Student: The target is a DUF6036 domain-containing protein from the Bacteroidota/Chlorobiota group, possibly just one domain of it.

Target sequence: MLSNEFKEFARLLNDQKVEYLLVGGYAVVLYGYVRYTGDIDFWINPTKKNAAKVVEVLNDFGFGSLDLGVEDFTKEDQIIQLGYPPNRIDIITSVTGLTFSDSYSNRNSFTIEGVAIQTISLEDLKKNKKASGRYKDLDDLENL

Starting minibinder: QEFDSPEEAEEEFLADAAELKKRGESFYVRVVFEDPDDGNVYIFILHYDAKTGRDNFVTKRQR

The predicted pose of the binder on its target:
Amino acid sequence: MLSNEFKEFARLLNDQKVEYLLVGGYAVVLYGYVRYTGDIDFWINPTKKNAAKVVEVLNDFGFGSLDLGVEDFTKEDQIIQLGYPPNRIDIITSVTGLTFSDSYSNRNSFTIEGVAIQTISLEDLKKNKKASGRYKDLDDLENL
Amino acid sequence: QEFDSPEEAEEEFLADAAELKKRGESFYVRVVFEDPDDGNVYIFILHYDAKTGRDNFVTKRQR
């Protein structure tokens, strides 16, 4: 189950036709390993065209005054966290062990309370968890 | 650098911003924290609009 705030952000991503994939803990829960997860993680395609759409989403979501531009969403290895802890929205430009174009072509769509959520495939989620290799990632991998 | 973690740096940043809100004026603050443990650079950004009472807060992490 997603908070109203997370659902609204996902709706904005869809309305602007942003290329994104849900990854991380919420994807783990969607594939059946139910455990606490806090932040919601959206991996975005780091192209200039897609980044411009992300900036529009941020403006519509109320984050337009924070000096965020296209360049923040086209560089690799960036994480932009929106809001106060806990339970933030993370926008990520890289995922360990994967390329966006390949993972996006294999995406699954889940509908949660009327909102379509584009999600990393189970195979790619497992690949990411194996490549990341932290204890929490290996625990997730064992239970997926 | 007085902080051992990005979480501690963030808490201090937000506490300082809360004090600034007491002045009743709009402000924009940006603080950079380089974490000695992981080498990442964290940028904390907050804008407060005194007319509406709203703020927006973002953290950027760069490797």

Where is the site?

Tutor: It centres on the target's strand Q78 to L82, with nearby loops around F63 to L68 and G83 to R88. The binder's third strand pairs with it through backbone hydrogen bonds. All structures and binding outcomes here are computed by a model, not measured.

Student: Each step mutates the parent sequence, the best binder so far. We begin with I45->L and T59->V. I45 rests on target L66, and T59 pairs with target Q81 through the backbone.

Tutor: This is predicted to improve binding, and both mutations are kept. L45 only grazes target L66 and L68, and V59 keeps the pairing. Valine suits strands, but the contacts don't explain the gain.

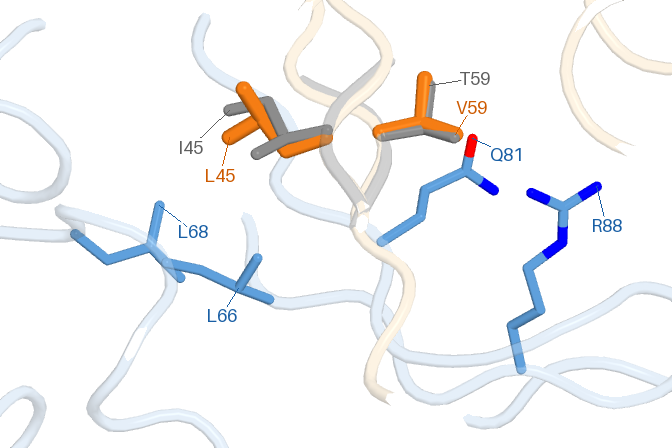
T59->V and I45->L near target L66, L68 and Q81, with old side chains gray, new ones orange and target residues blue. Here and below, any dashes link polar atoms that lie close in one sampled model; the text counts only contacts that most of the models share.

Student: What about R63->Q? In the parent sequence, this terminal arginine has no stable partner.

Tutor: By the model, binding becomes more likely, so Q63 stays. It pairs with target D77's backbone, lies against Q78, I79 and S94, and hydrogen-bonds to S94's backbone. A shorter, neutral amide probably helps anchor the strand's end.

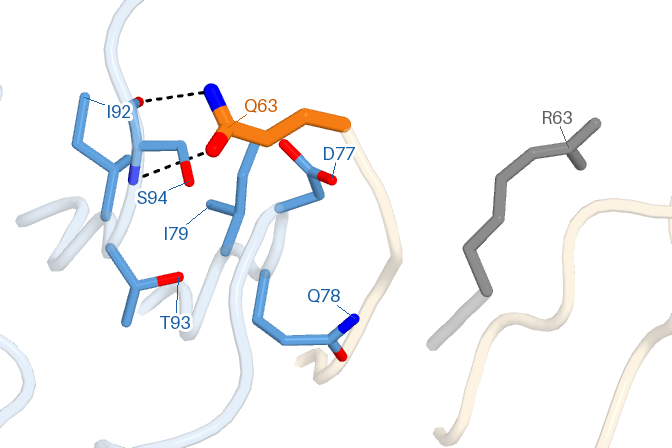
R63->Q near target D77, Q78, I79 and S94, with the old binder overlaid on the new pose.

Student: Next are R54->K, Q62->I and Q63->R. R54 brushes target F61, Q62 brushes D77 and Q78, and Q63 makes the contacts just described.

Tutor: These are predicted to impair binding greatly. K54 has no lasting contact, I62 leans on target Q78, and R63 retains only the D77 pairing. Undoing the previous gain plausibly contributes.

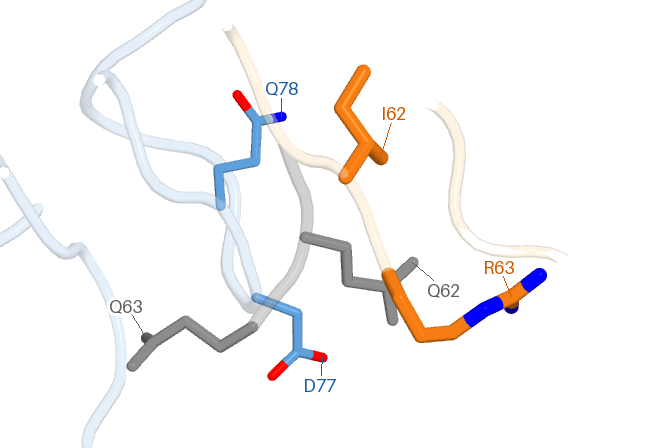
Q63->R and Q62->I beside target D77 and Q78, with the old binder overlaid on the new pose.

Student: And H47->L with R61->Y? H47 touches target S65 and L66, hydrogen-bonding to S65. R61 pairs with target I79 and hydrogen-bonds to Q81.

Tutor: This variant is less likely to bind, by the model. Both replacements still pack there, but the S65 and Q81 hydrogen bonds vanish, and binder Q63 slips off target Q78 and S94. Which loss matters is unclear.

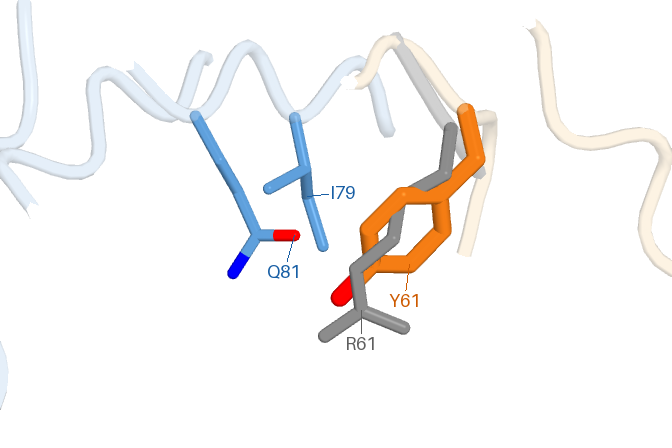
R61->Y beside target I79 and Q81.

Student: Now take A50->G, N56->Q and F57->Y. A50 has no regular partner. N56 touches target F63 and hydrogen-bonds to G62's backbone. F57 pairs with target G83 and lies against Y84.

Tutor: The trio is predicted to improve binding and joins the parent sequence. Q56 hydrogen-bonds to the backbone of target G62, G64 and S65, and to S65's side chain. Y57 keeps phenylalanine's contacts, G50 makes none, and binder K21 now hydrogen-bonds to target Y84. Glutamine's longer reach may explain the gain, though it isn't tested alone. Binder H47 and R61 lose their side-chain hydrogen bonds, so those seem dispensable.

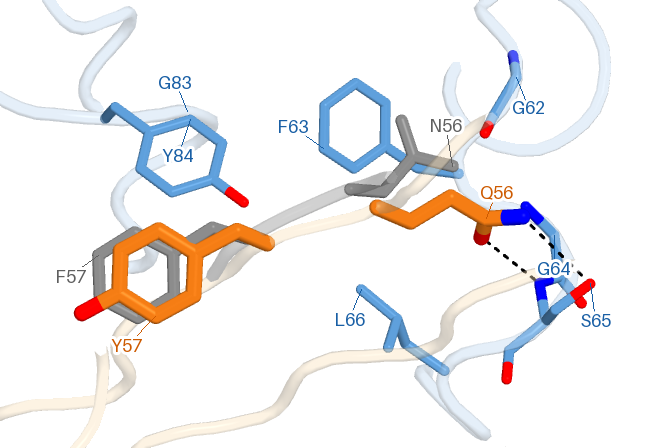
F57->Y and N56->Q with target G62 to L66, G83 and Y84.

Student: How about Y57->P, V59->I and R61->D? The old residues pair with target G83, Q81 and I79, respectively.

Tutor: The model makes binding far less likely, and the binder sits differently. P57 moves to target F61 through F63, I59 meets N4 and E5, and D61 finds no firm partner. Proline lacks a backbone NH, which probably disrupts the pairing.

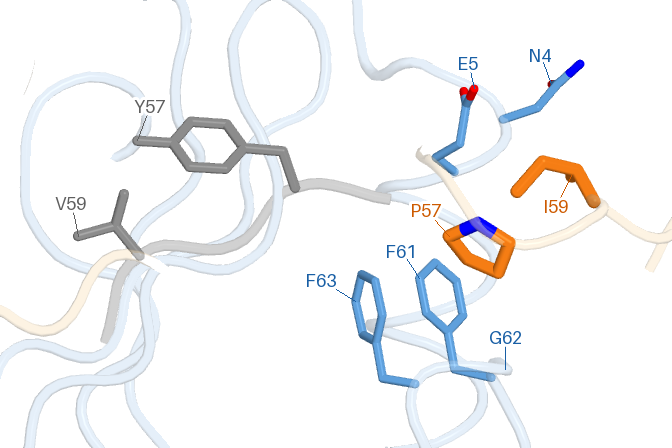
Y57->P and V59->I with target N4, E5 and F61 to F63, the old binder overlaid on the new pose.

Student: Consider E10->Y, V58->F and Q63->N. E10 touches target P85 and forms a salt bridge with R88. V58 nestles among target F63, L66, L68 and L82, and Q63 holds D77 and S94.

Tutor: Predicted binding is severely impaired, with no reliable placement from which to read contacts. Losing the salt bridge, crowding the hydrophobic patch or shortening the terminal amide could each contribute.

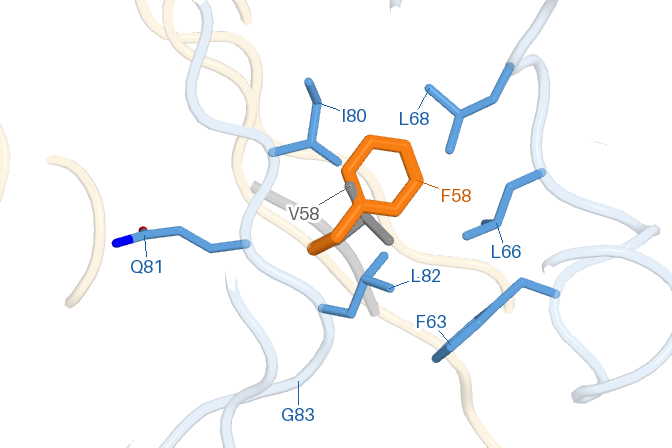
V58->F with target F63, L66, L68 and L82.

Student: What of V59->F and Q63->L? V59 contacts only target Q81's backbone, while Q63 spans D77 to I79 and S94.

Tutor: Together they are predicted to impair binding sharply. F59 adds packing on target Q81, but L63 loses S94, and binder Q56 loses its bonds to the target loop's backbone. The extra bulk may shift the strand.

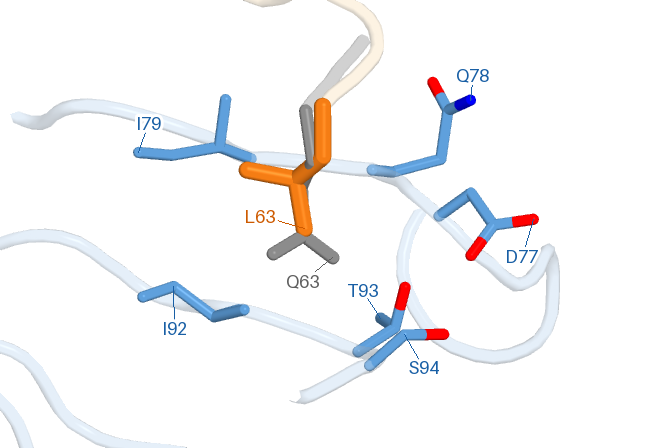
Q63->L near target D77, Q78, I79 and S94.

Student: Then come Y57->L, K60->N and R61->I. Y57 lies on target G83 and Y84, and R61 on I79 and Q81. K60 covers target L68 and I80 and forms a salt bridge with D72.

Tutor: Binding is less likely, by the model. L57 and I61 preserve their contacts, but N60 hardly reaches the target. Losing lysine's charge and long aliphatic stem is a plausible cause.

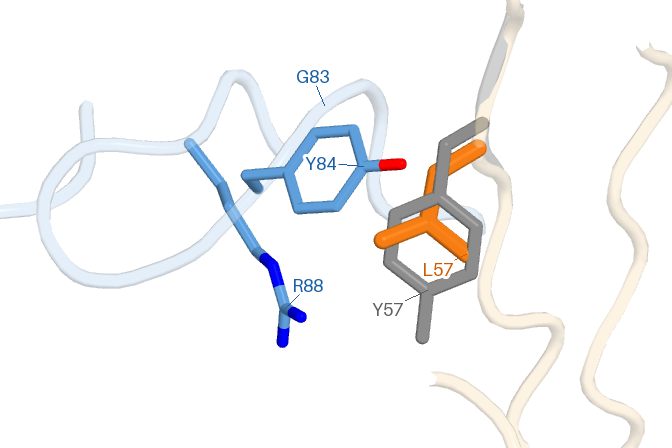
Y57->L near target G83, Y84 and R88.

Student: Suppose we make D55->A and V59->W. D55 touches and hydrogen-bonds to target Y84, and V59 pairs with Q81.

Tutor: The pair is predicted to impair binding heavily, and the model cannot place the binder with confidence. Alanine cannot make that side-chain hydrogen bond, and tryptophan may be too large here.

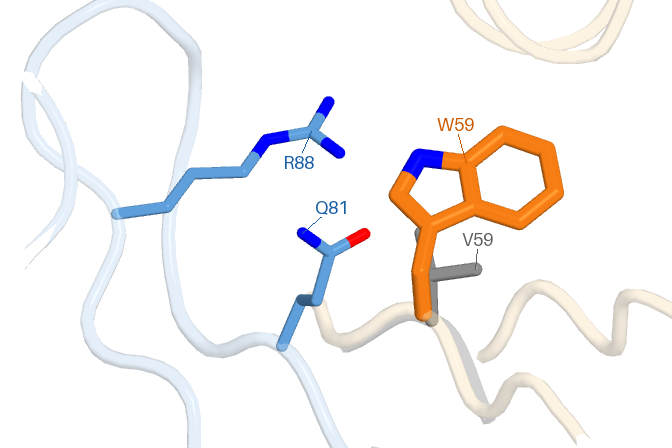
V59->W near target Q81 and R88.

Student: What happens with E10->K, L45->V and Y57->F? E10 bridges to target R88, L45 skims L66 and L68, and Y57 meets G83 and Y84.

Tutor: This design is much less likely to bind, by the model. V45 rests on target L66 and F57 on Y84, but K10 puts positive charge beside R88. Repulsion is a likely culprit, despite new salt bridges from binder R30 and K60 to target D67.

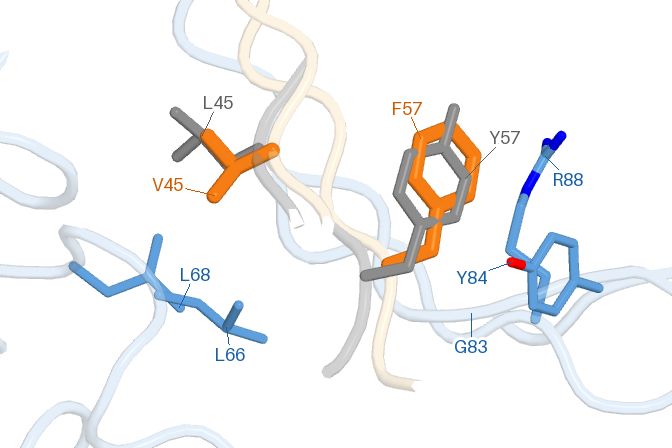
Y57->F and L45->V with target L66, L68, G83 and Y84.

Student: And E10->Q, V58->S and R61->L? E10 holds target R88, V58 fills the hydrophobic patch, and R61 lies along target I79 and Q81.

Tutor: The prediction is impaired binding. Q10 loses steady contact, S58 trades hydrophobic packing for a hydrogen bond to target Q81's backbone, and L61 still pairs with I79. That new bond probably cannot replace the lost packing and salt bridge.

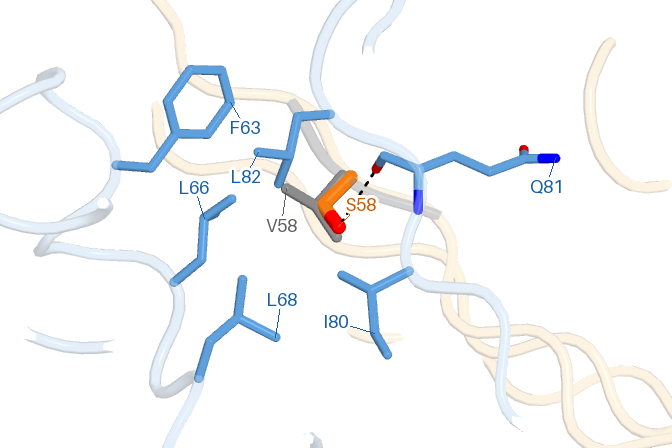
V58->S with target F63, L66, L68, Q81 and L82.

Student: What about V58->Y alone, where valine touches target F63, L66, L68 and L82?

Tutor: Tyrosine makes binding less likely, by the model. It hydrogen-bonds to target S65 but loses L66, while binder Q56 gives up bonds to target G64 and S65. The large ring seems to disturb the fit against this loop.

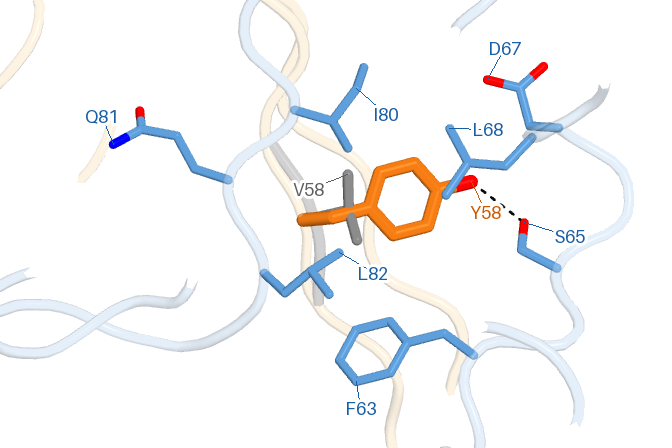
V58->Y with target F63, S65, L68 and L82.

Student: And R61->I alone? The arginine pairs with target I79 and packs against I79 and Q81.

Tutor: Predicted binding is essentially unchanged, and R61 stays. Isoleucine makes the same contacts, so charge seems unnecessary here, which points to Y57->L or K60->N in the earlier step. Binder Q63 also loses target S94, suggesting that contact isn't essential.

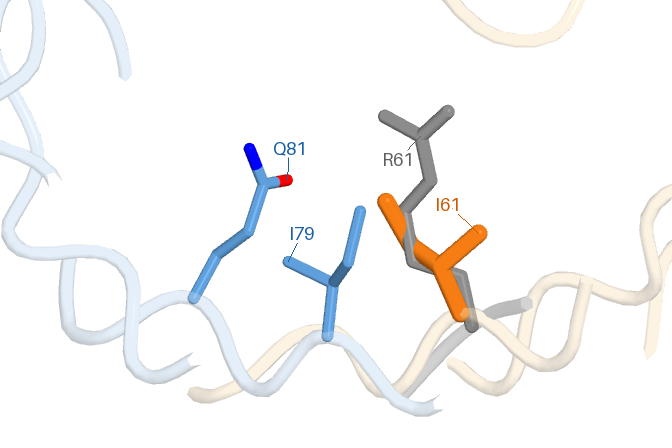
R61->I beside target I79 and Q81.

Student: Now we have K21->A, L45->V and Y57->E. K21 hydrogen-bonds to target Y84, L45 skims L66 and L68, and Y57 lies against G83 and Y84.

Tutor: By the model, binding is far less likely, and no trustworthy pose emerges. Removing both the lysine and the ring may leave target Y84 poorly held, though V45 could also contribute.

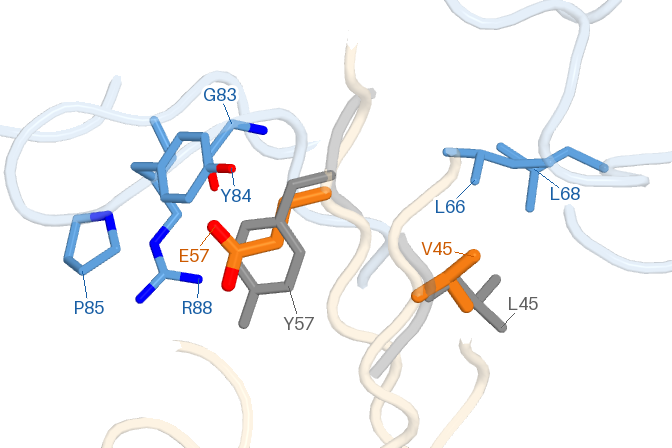
Y57->E and L45->V near target L66, L68, G83 and Y84, with the variant overlaid on the earlier pose.

Student: What does Q62->H do? The glutamine only brushes target D77 and Q78.

Tutor: It leaves predicted binding about the same, so Q62 remains. Histidine settles against target D77, apparently too peripheral a contact to matter.

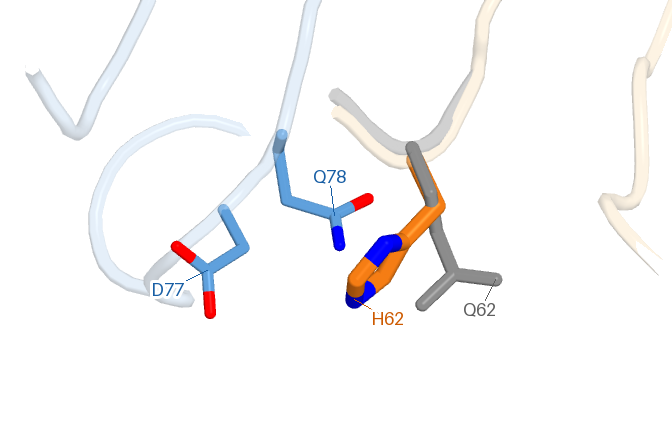
Q62->H beside target D77 and Q78.

Student: Which design comes out best?

Tutor: The one carrying I45->L, A50->G, N56->Q, F57->Y, T59->V and R63->Q. It has a confidently modelled interface and is predicted to bind far better than the start.

Final sequence: QEFDSPEEAEEEFLADAAELKKRGESFYVRVVFEDPDDGNVYIFLLHYDGKTGRDQYVVKRQQ

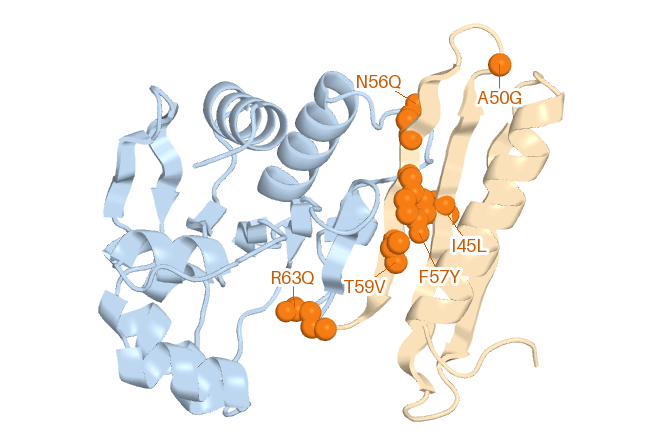
The final complex, with the target pale blue, the binder pale orange and side chains that differ from the start as orange spheres.

Student: So what does this target want?

Tutor: The predictions favor a strand whose positions 57, 59, 61 and 63 pair with target G83, Q81, I79 and D77. They favor compact, hydrophobic valine at 58 for the patch around target F63 and L82, and glutamine at 63 over arginine. Position 61 tolerates isoleucine, and 62 histidine.

With less certainty, because these mutations come in groups, they favor glutamine at 56 for the target's G62 to S65 loop, valine at 59, and E10 and K60 opposite target R88 and D72. Binder L14, K21, D55 and an aromatic residue at 57 surround target Y84.

The designs predicted to fare worse suggest avoiding proline in the pairing strand, bulky rings at 58 or 59, serine at 58, and positive charge facing target R88.